The site on this DUF3263 domain-containing protein from Mycobacteriaceae poses a problem of mixed chemistry. Aromatic and aliphatic side chains lie among aspartates, glutamates and arginines, so a binder must cover greasy surface without stranding the charges beside it.

Target: MRLDWYDRRILEFVVACGPCSQPTDEQTFACFGISAQRVMRRLDAVIDLDDTPGLPLGELDRGLLKRARALRV

Starting binder, a 90-residue minibinder: MSLIEEYREEGKEELKEYAKRAKKLVEKAKSNGDKELGLTADEIISNIVAGVVNNLSEFKIYKDPDLASQLEELRDELKEILKEEIDKAN

Initially, binder helix 1 lies against the target's Phe29, helix 2 against its Trp5 and Tyr6, and helix 3 against its N-terminus and Leu49. All structures and outcomes here are computed, and none has been checked by experiment. Each step edits the parent, the best binder so far.

## Step 1

For Leu37Phe/Ile48Tyr/Glu58Asp, predicted affinity is far lower than the parent's. Loop residue Phe37 reaches the target's Glu26, Gln27 and Ala30, Tyr48 adds target Gly33, and Asp58 keeps the backbone hydrogen bond to target Arg42. However, binder Tyr18 leaves target Phe29, and binder Leu39 leaves target Ala30. The new rings may displace their neighbours, though no edit is tested alone.

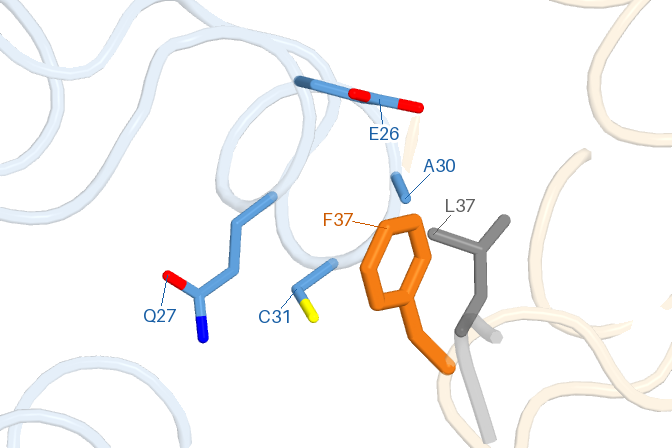
Leu37Phe near target Glu26, Gln27 and Ala30, with the old side chain gray, the new one orange and target residues blue. In every panel, a dashed line is a polar contact in that particular model; some don't hold up in repeat predictions, and the text doesn't count them.

## Step 2

We expect Tyr18Val/Leu25Phe/Tyr62His/Arg75Thr to bind much more weakly than the parent. Val18 and Phe25 keep their helix 1 contacts. In helix 3, His62 still hydrogen-bonds to target Asp7 but gives up Met1, Leu3 and Asp4, while Thr75 loses the salt bridge to that same Asp4. A loosened hold on the target's N-terminus is a plausible cause.

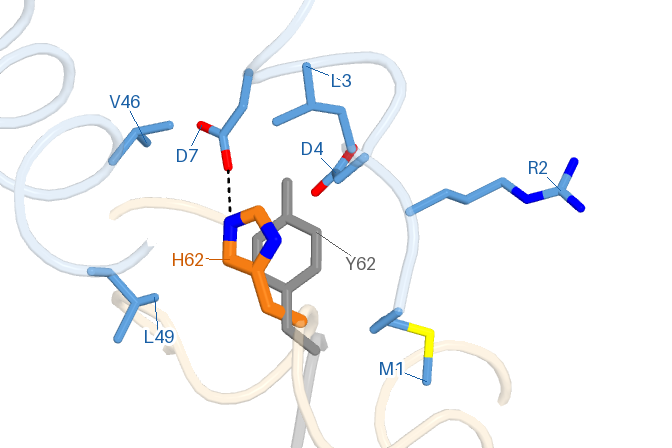
Tyr62His with target Met1, Leu3, Asp4, Asp7 and Leu49.

## Step 3

By the calculation, Phe59Met/Arg75His appears neutral for binding. Flexible Met59 covers the same target residues as the ring did: Arg42, Ala45, Val46 and Leu49. His75, in helix 4, drops the salt bridge to target Asp4, and binder Asn54 trades its hydrogen bond there for one to target Arg42. The bridge seems dispensable in this setting.

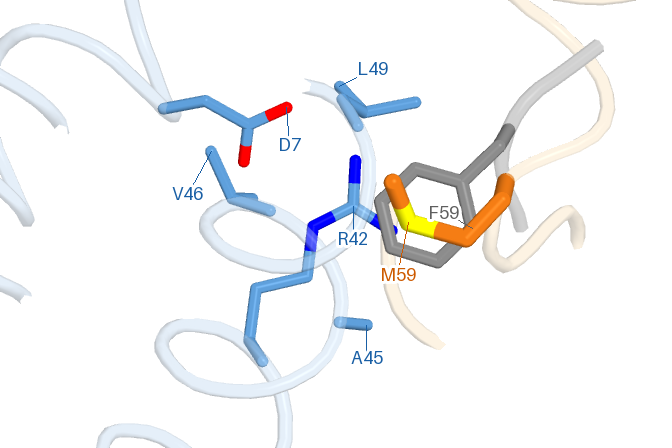
Phe59Met with target Arg42, Ala45, Val46 and Leu49.

## Step 4

With Leu25Met/Asn47Leu/Glu58Trp/Arg75His, the binder is predicted to hold the target far less strongly. The model cannot place it reliably, so its contacts are unknown. In the parent, Asn47 of helix 2 hydrogen-bonds to target Arg9 and the backbone of Ala30 and Cys31. Leucine's side chain cannot do this, making it a suspect, along with the bulky Trp58.

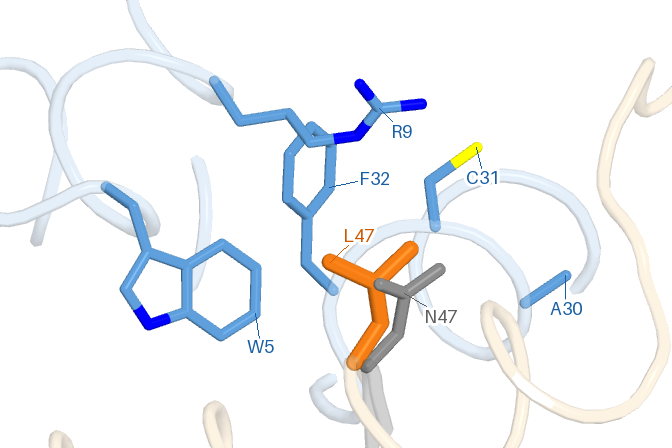
Asn47Leu with target Arg9, Ala30 and Cys31.

## Step 5

In the presence of Tyr18His/Thr40Ser/Phe59Leu, modelled binding appears enhanced, and this variant becomes the parent. His18 stays against target Phe29, and loop residue Ser40 remains off the interface. Leu59 retains only Ala45 of the target patch that phenylalanine covered, while binder Glu14 gains a salt bridge to target Arg38. That pairing may help, but the contacts do not single out a cause.

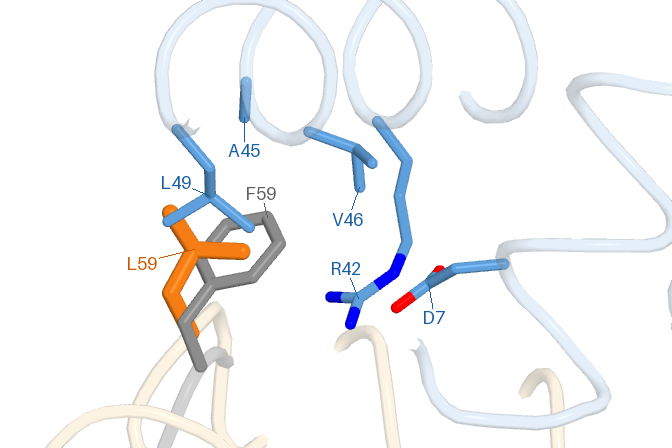
Phe59Leu with target Arg42, Ala45, Val46 and Leu49.

## Step 6

Ile48Met/Ile61Gln/Tyr62Trp has a computed affinity well below the parent's. Met48 lets go of target Phe29, and Gln61 only grazes Asp4, against which isoleucine rested. Trp62 keeps a hydrogen bond to target Asp7 but loses Met1 and the bond to the Asp4 backbone. As with histidine, a different ring seems to reproduce only part of tyrosine's role.

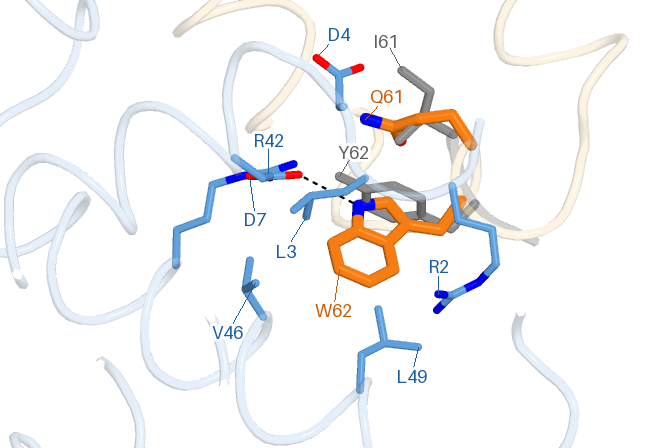
Tyr62Trp and Ile61Gln with target Leu3, Asp4, Asp7 and Leu49.

## Step 7

For Asn55Arg/Glu58Pro, we expect much weaker binding than the parent's. Arg55, in helix 2, leaves target Ile34 and sets its positive charge beside target Arg38, which loses its salt bridge to binder Glu14. Pro58 forfeits the backbone hydrogen bond to target Arg42. Charge repulsion and a constrained loop could both contribute.

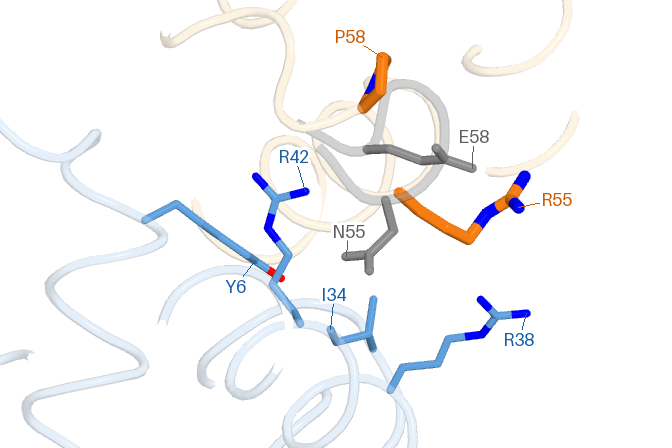
Asn55Arg and Glu58Pro with target Tyr6, Ile34, Arg38 and Arg42.

## Step 8

According to the model, Ala22Phe/Leu39Asn/Asn55Met/Glu58Gln severely compromises binding. Phe22 hardly meets target Phe29 despite its size, and Gln58 preserves the backbone bond. Polar Asn39 only brushes target Ala30 and Cys31, which leucine covered. Met55 shifts from target Ile34 to Arg38, and neighbouring binder Asn54 loses its bonds to target Asp4 and Arg42. Even an uncharged replacement at 55 may therefore disturb this region.

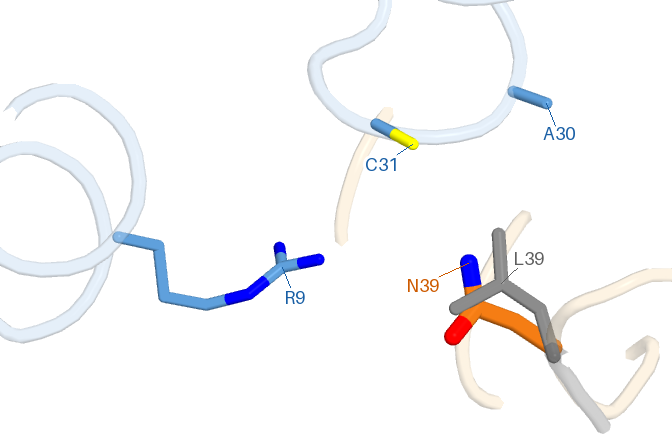
Leu39Asn with target Arg9, Ala30 and Cys31.

## Step 9

Edited by Leu39His/Ala50Pro, the binder is expected to bind far less strongly. His39, like asparagine, makes only glancing contact with target Ala30 and Cys31. Pro50 still meets target Trp5 and Tyr6, but proline lacks the amide hydrogen that a helix uses, so it may strain helix 2. Either edit could account for the drop.

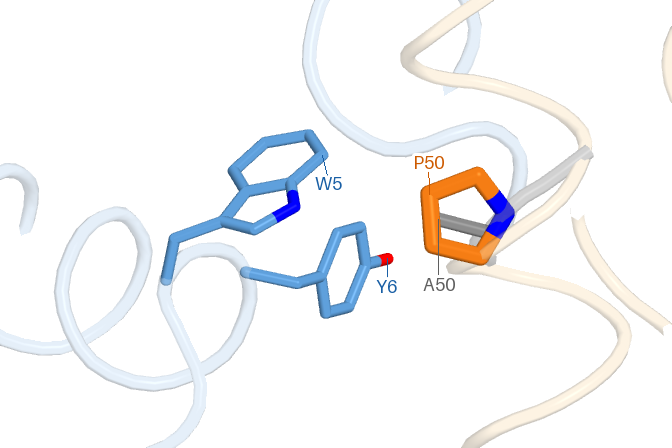
Ala50Pro with target Trp5 and Tyr6.

## Step 10

With Glu14Asp/Ala22Val, predicted binding appears unaffected, and the parent stays. In helix 1, the shorter Asp14 no longer reaches target Arg38, while Val22 makes fuller contact with target Phe29. Binder Asn55 also regains a hydrogen bond to target Tyr6. The changes may cancel, or the salt bridge may be worth little.

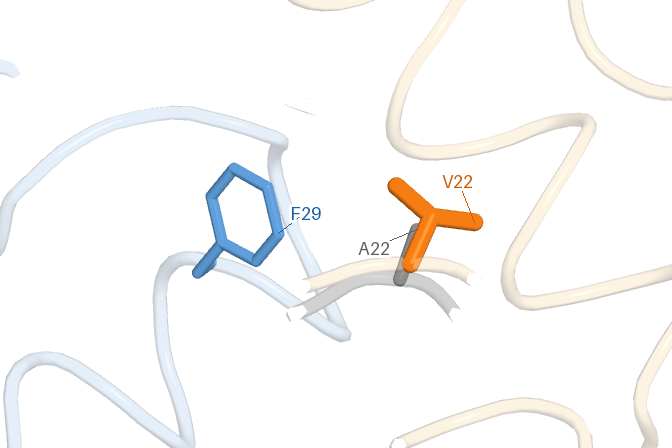
Ala22Val with target Phe29.

## Step 11

For Ile44Glu/Ala50Pro/Leu59Lys/Ile61Met, predicted affinity is much lower than the parent's. No dependable bound arrangement emerges, so any explanation rests on the parent's structure. There, positions 44 and 59 face the nonpolar target residues Ala30 and Ala45, poor partners for charges. Proline also returns to helix 2.

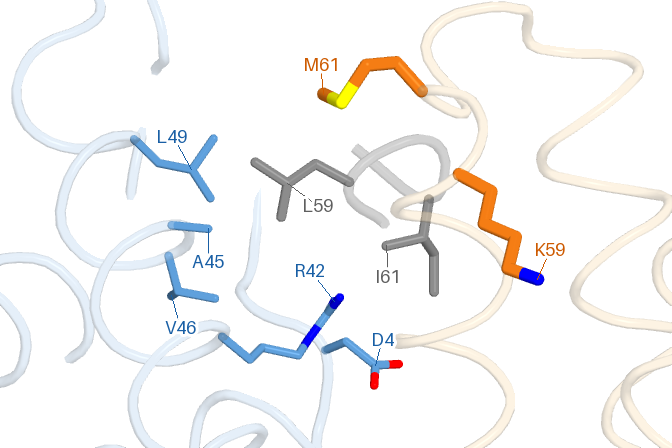
Leu59Lys and Ile61Met, laid onto the parent's pose, with target Asp4, Ala45, Val46 and Leu49.

## Step 12

We expect Leu39Lys/Ile48Leu/Asn55Met to bind more weakly than the parent. Leu48 preserves isoleucine's contacts. Lys39 still touches target Cys31 but loses Ala30 and brings a positive charge near target Arg9. Met55 again moves from target Ile34 to Arg38. Binder Leu37 and Ile44 now cover target Ala30, perhaps explaining why this decline is milder than the others involving position 39.

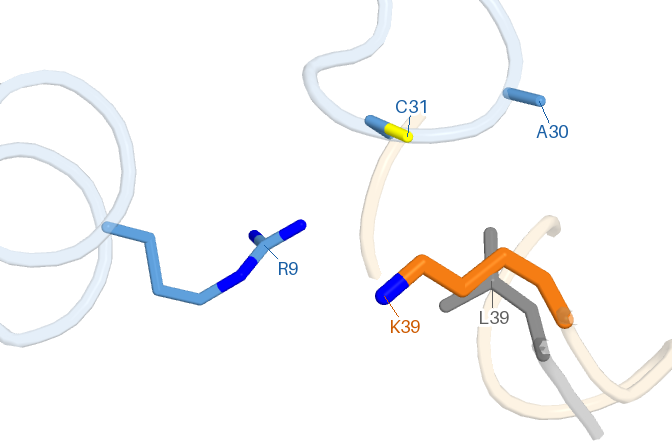
Leu39Lys with target Arg9, Ala30 and Cys31.

## Step 13

In the calculation, His18Ile/Ile61His/Tyr62Phe appears to impair binding greatly. Ile18 keeps target Phe29, and His61 gains a hydrogen bond to target Asp4. Phe62 stays against target Leu3, Asp7 and Leu49, but loses Met1 and the hydrogen bonds to Asp7 and the Asp4 backbone. This points to tyrosine's hydroxyl, although the accompanying edits leave that unproven.

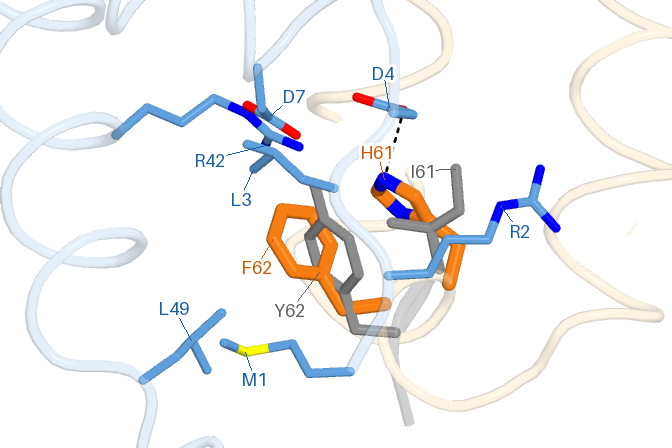
Tyr62Phe and Ile61His with target Met1, Leu3, Asp4, Asp7 and Leu49.

## Step 14

Given Ile4Val/Ser46Thr/Glu58Gly/Leu82Phe, the binder is predicted to bind more strongly, and all four edits carry forward. In helix 2, Thr46 brings an extra methyl group and settles against target Trp5, which serine only skimmed. Gly58 keeps the backbone bond to target Arg42 and may relax the loop. Val4 and Phe82 lie off the interface, so any effect of theirs is presumably indirect. The credit cannot be divided.

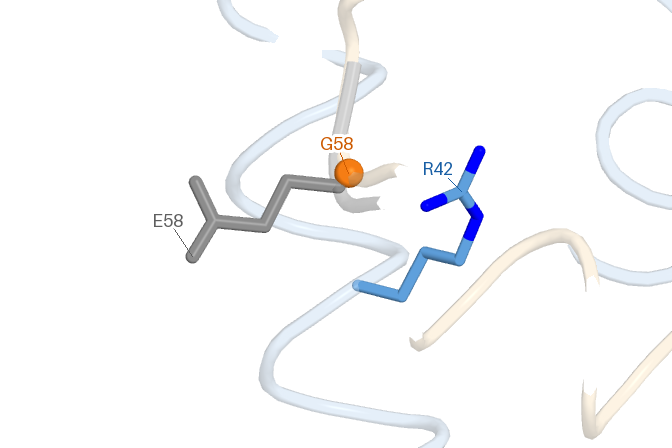
Glu58Gly with target Arg42.

## Step 15

In the presence of Glu14Leu/Lys63Phe, computed binding appears enhanced, giving a new parent. Leu14 gives up the salt bridge to target Arg38. In helix 3, where Lys63 had no lasting partner, Phe63 lies against target Leu49, Thr52 and Leu55, and binder Leu59 now reaches Leu49 too. Burying this largely nonpolar patch probably outweighs the lost ion pair.

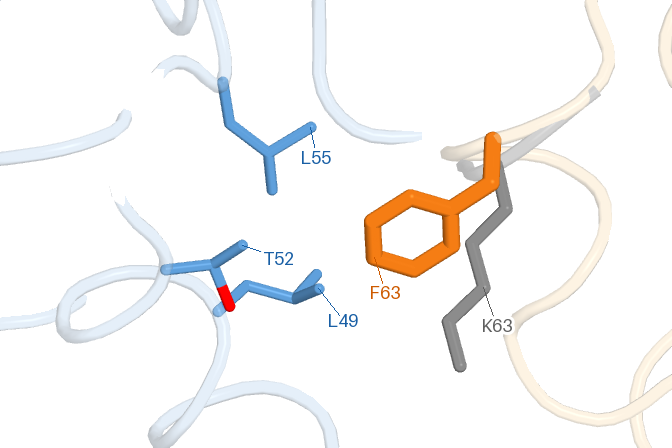
Lys63Phe with target Leu49, Thr52 and Leu55.

## Step 16

For Leu25Met/Lys28Gln, predicted affinity is similar to the parent's, and neither edit is kept. Met25 covers target Glu26, Phe29 and Ala30 just as leucine does. Neutral Gln28 loses the salt bridge to target Glu26 at no evident cost, perhaps because water competes for that pair.

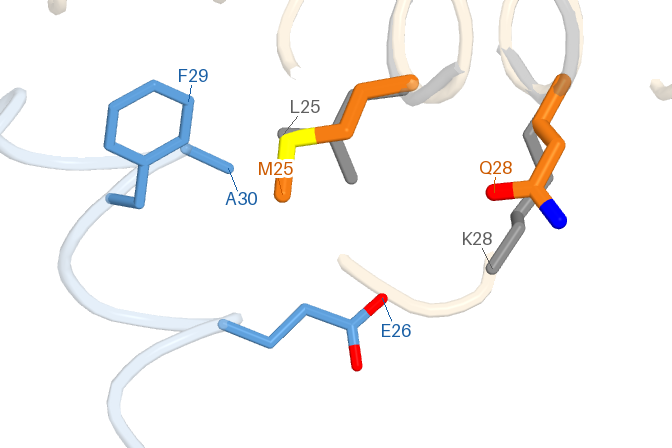
Leu25Met and Lys28Gln with target Glu26, Phe29 and Ala30.

## The resulting design

The best design comes from step 15 and carries Ile4Val/Glu14Leu/Tyr18His/Thr40Ser/Ser46Thr/Glu58Gly/Phe59Leu/Lys63Phe/Leu82Phe. It is predicted to bind far better than the starting binder, with a confidently modelled interface.

Final binder: MSLVEEYREEGKELLKEHAKRAKKLVEKAKSNGDKELGLSADEIITNIVAGVVNNLSGLKIYFDPDLASQLEELRDELKEIFKEEIDKAN

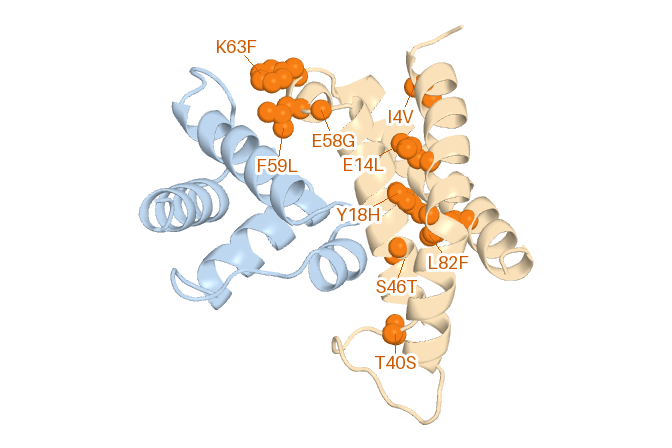
The final complex, with the target pale blue, the binder pale orange and side chains that differ from the start as orange spheres.

## What this target wants

The predictions favor nonpolar cover around a polar centre, though every lesson comes from grouped edits. The target's Phe29, Ala30 and Cys31 suit leucine or methionine at binder position 25, leucine at 39 and isoleucine at 48. Its Trp5 suits the compact Thr46 and Ala50. Its patch from Ala45 to Leu55 suits leucine at binder position 59 and phenylalanine at 63.

The favored polar contacts are uncharged binder side chains making hydrogen bonds: Asn47 to target Arg9 and nearby backbone, Asn54 to target Asp4, and Asn55 to target Tyr6. Binder Tyr62 combines a ring against target Leu3 and Leu49 with bonds to Asp7 and the Asp4 backbone, and every variant replacing it is predicted to bind much more weakly. Glycine at 58 suffices for the backbone bond to target Arg42.

Salt bridges from binder positions 14, 28 and 75 appear expendable. The predictions disfavor variants with polar residues at 39, long side chains at 55, proline at 50 or 58, charges facing nonpolar patches, or positive groups beside the target's Arg9 and Arg38.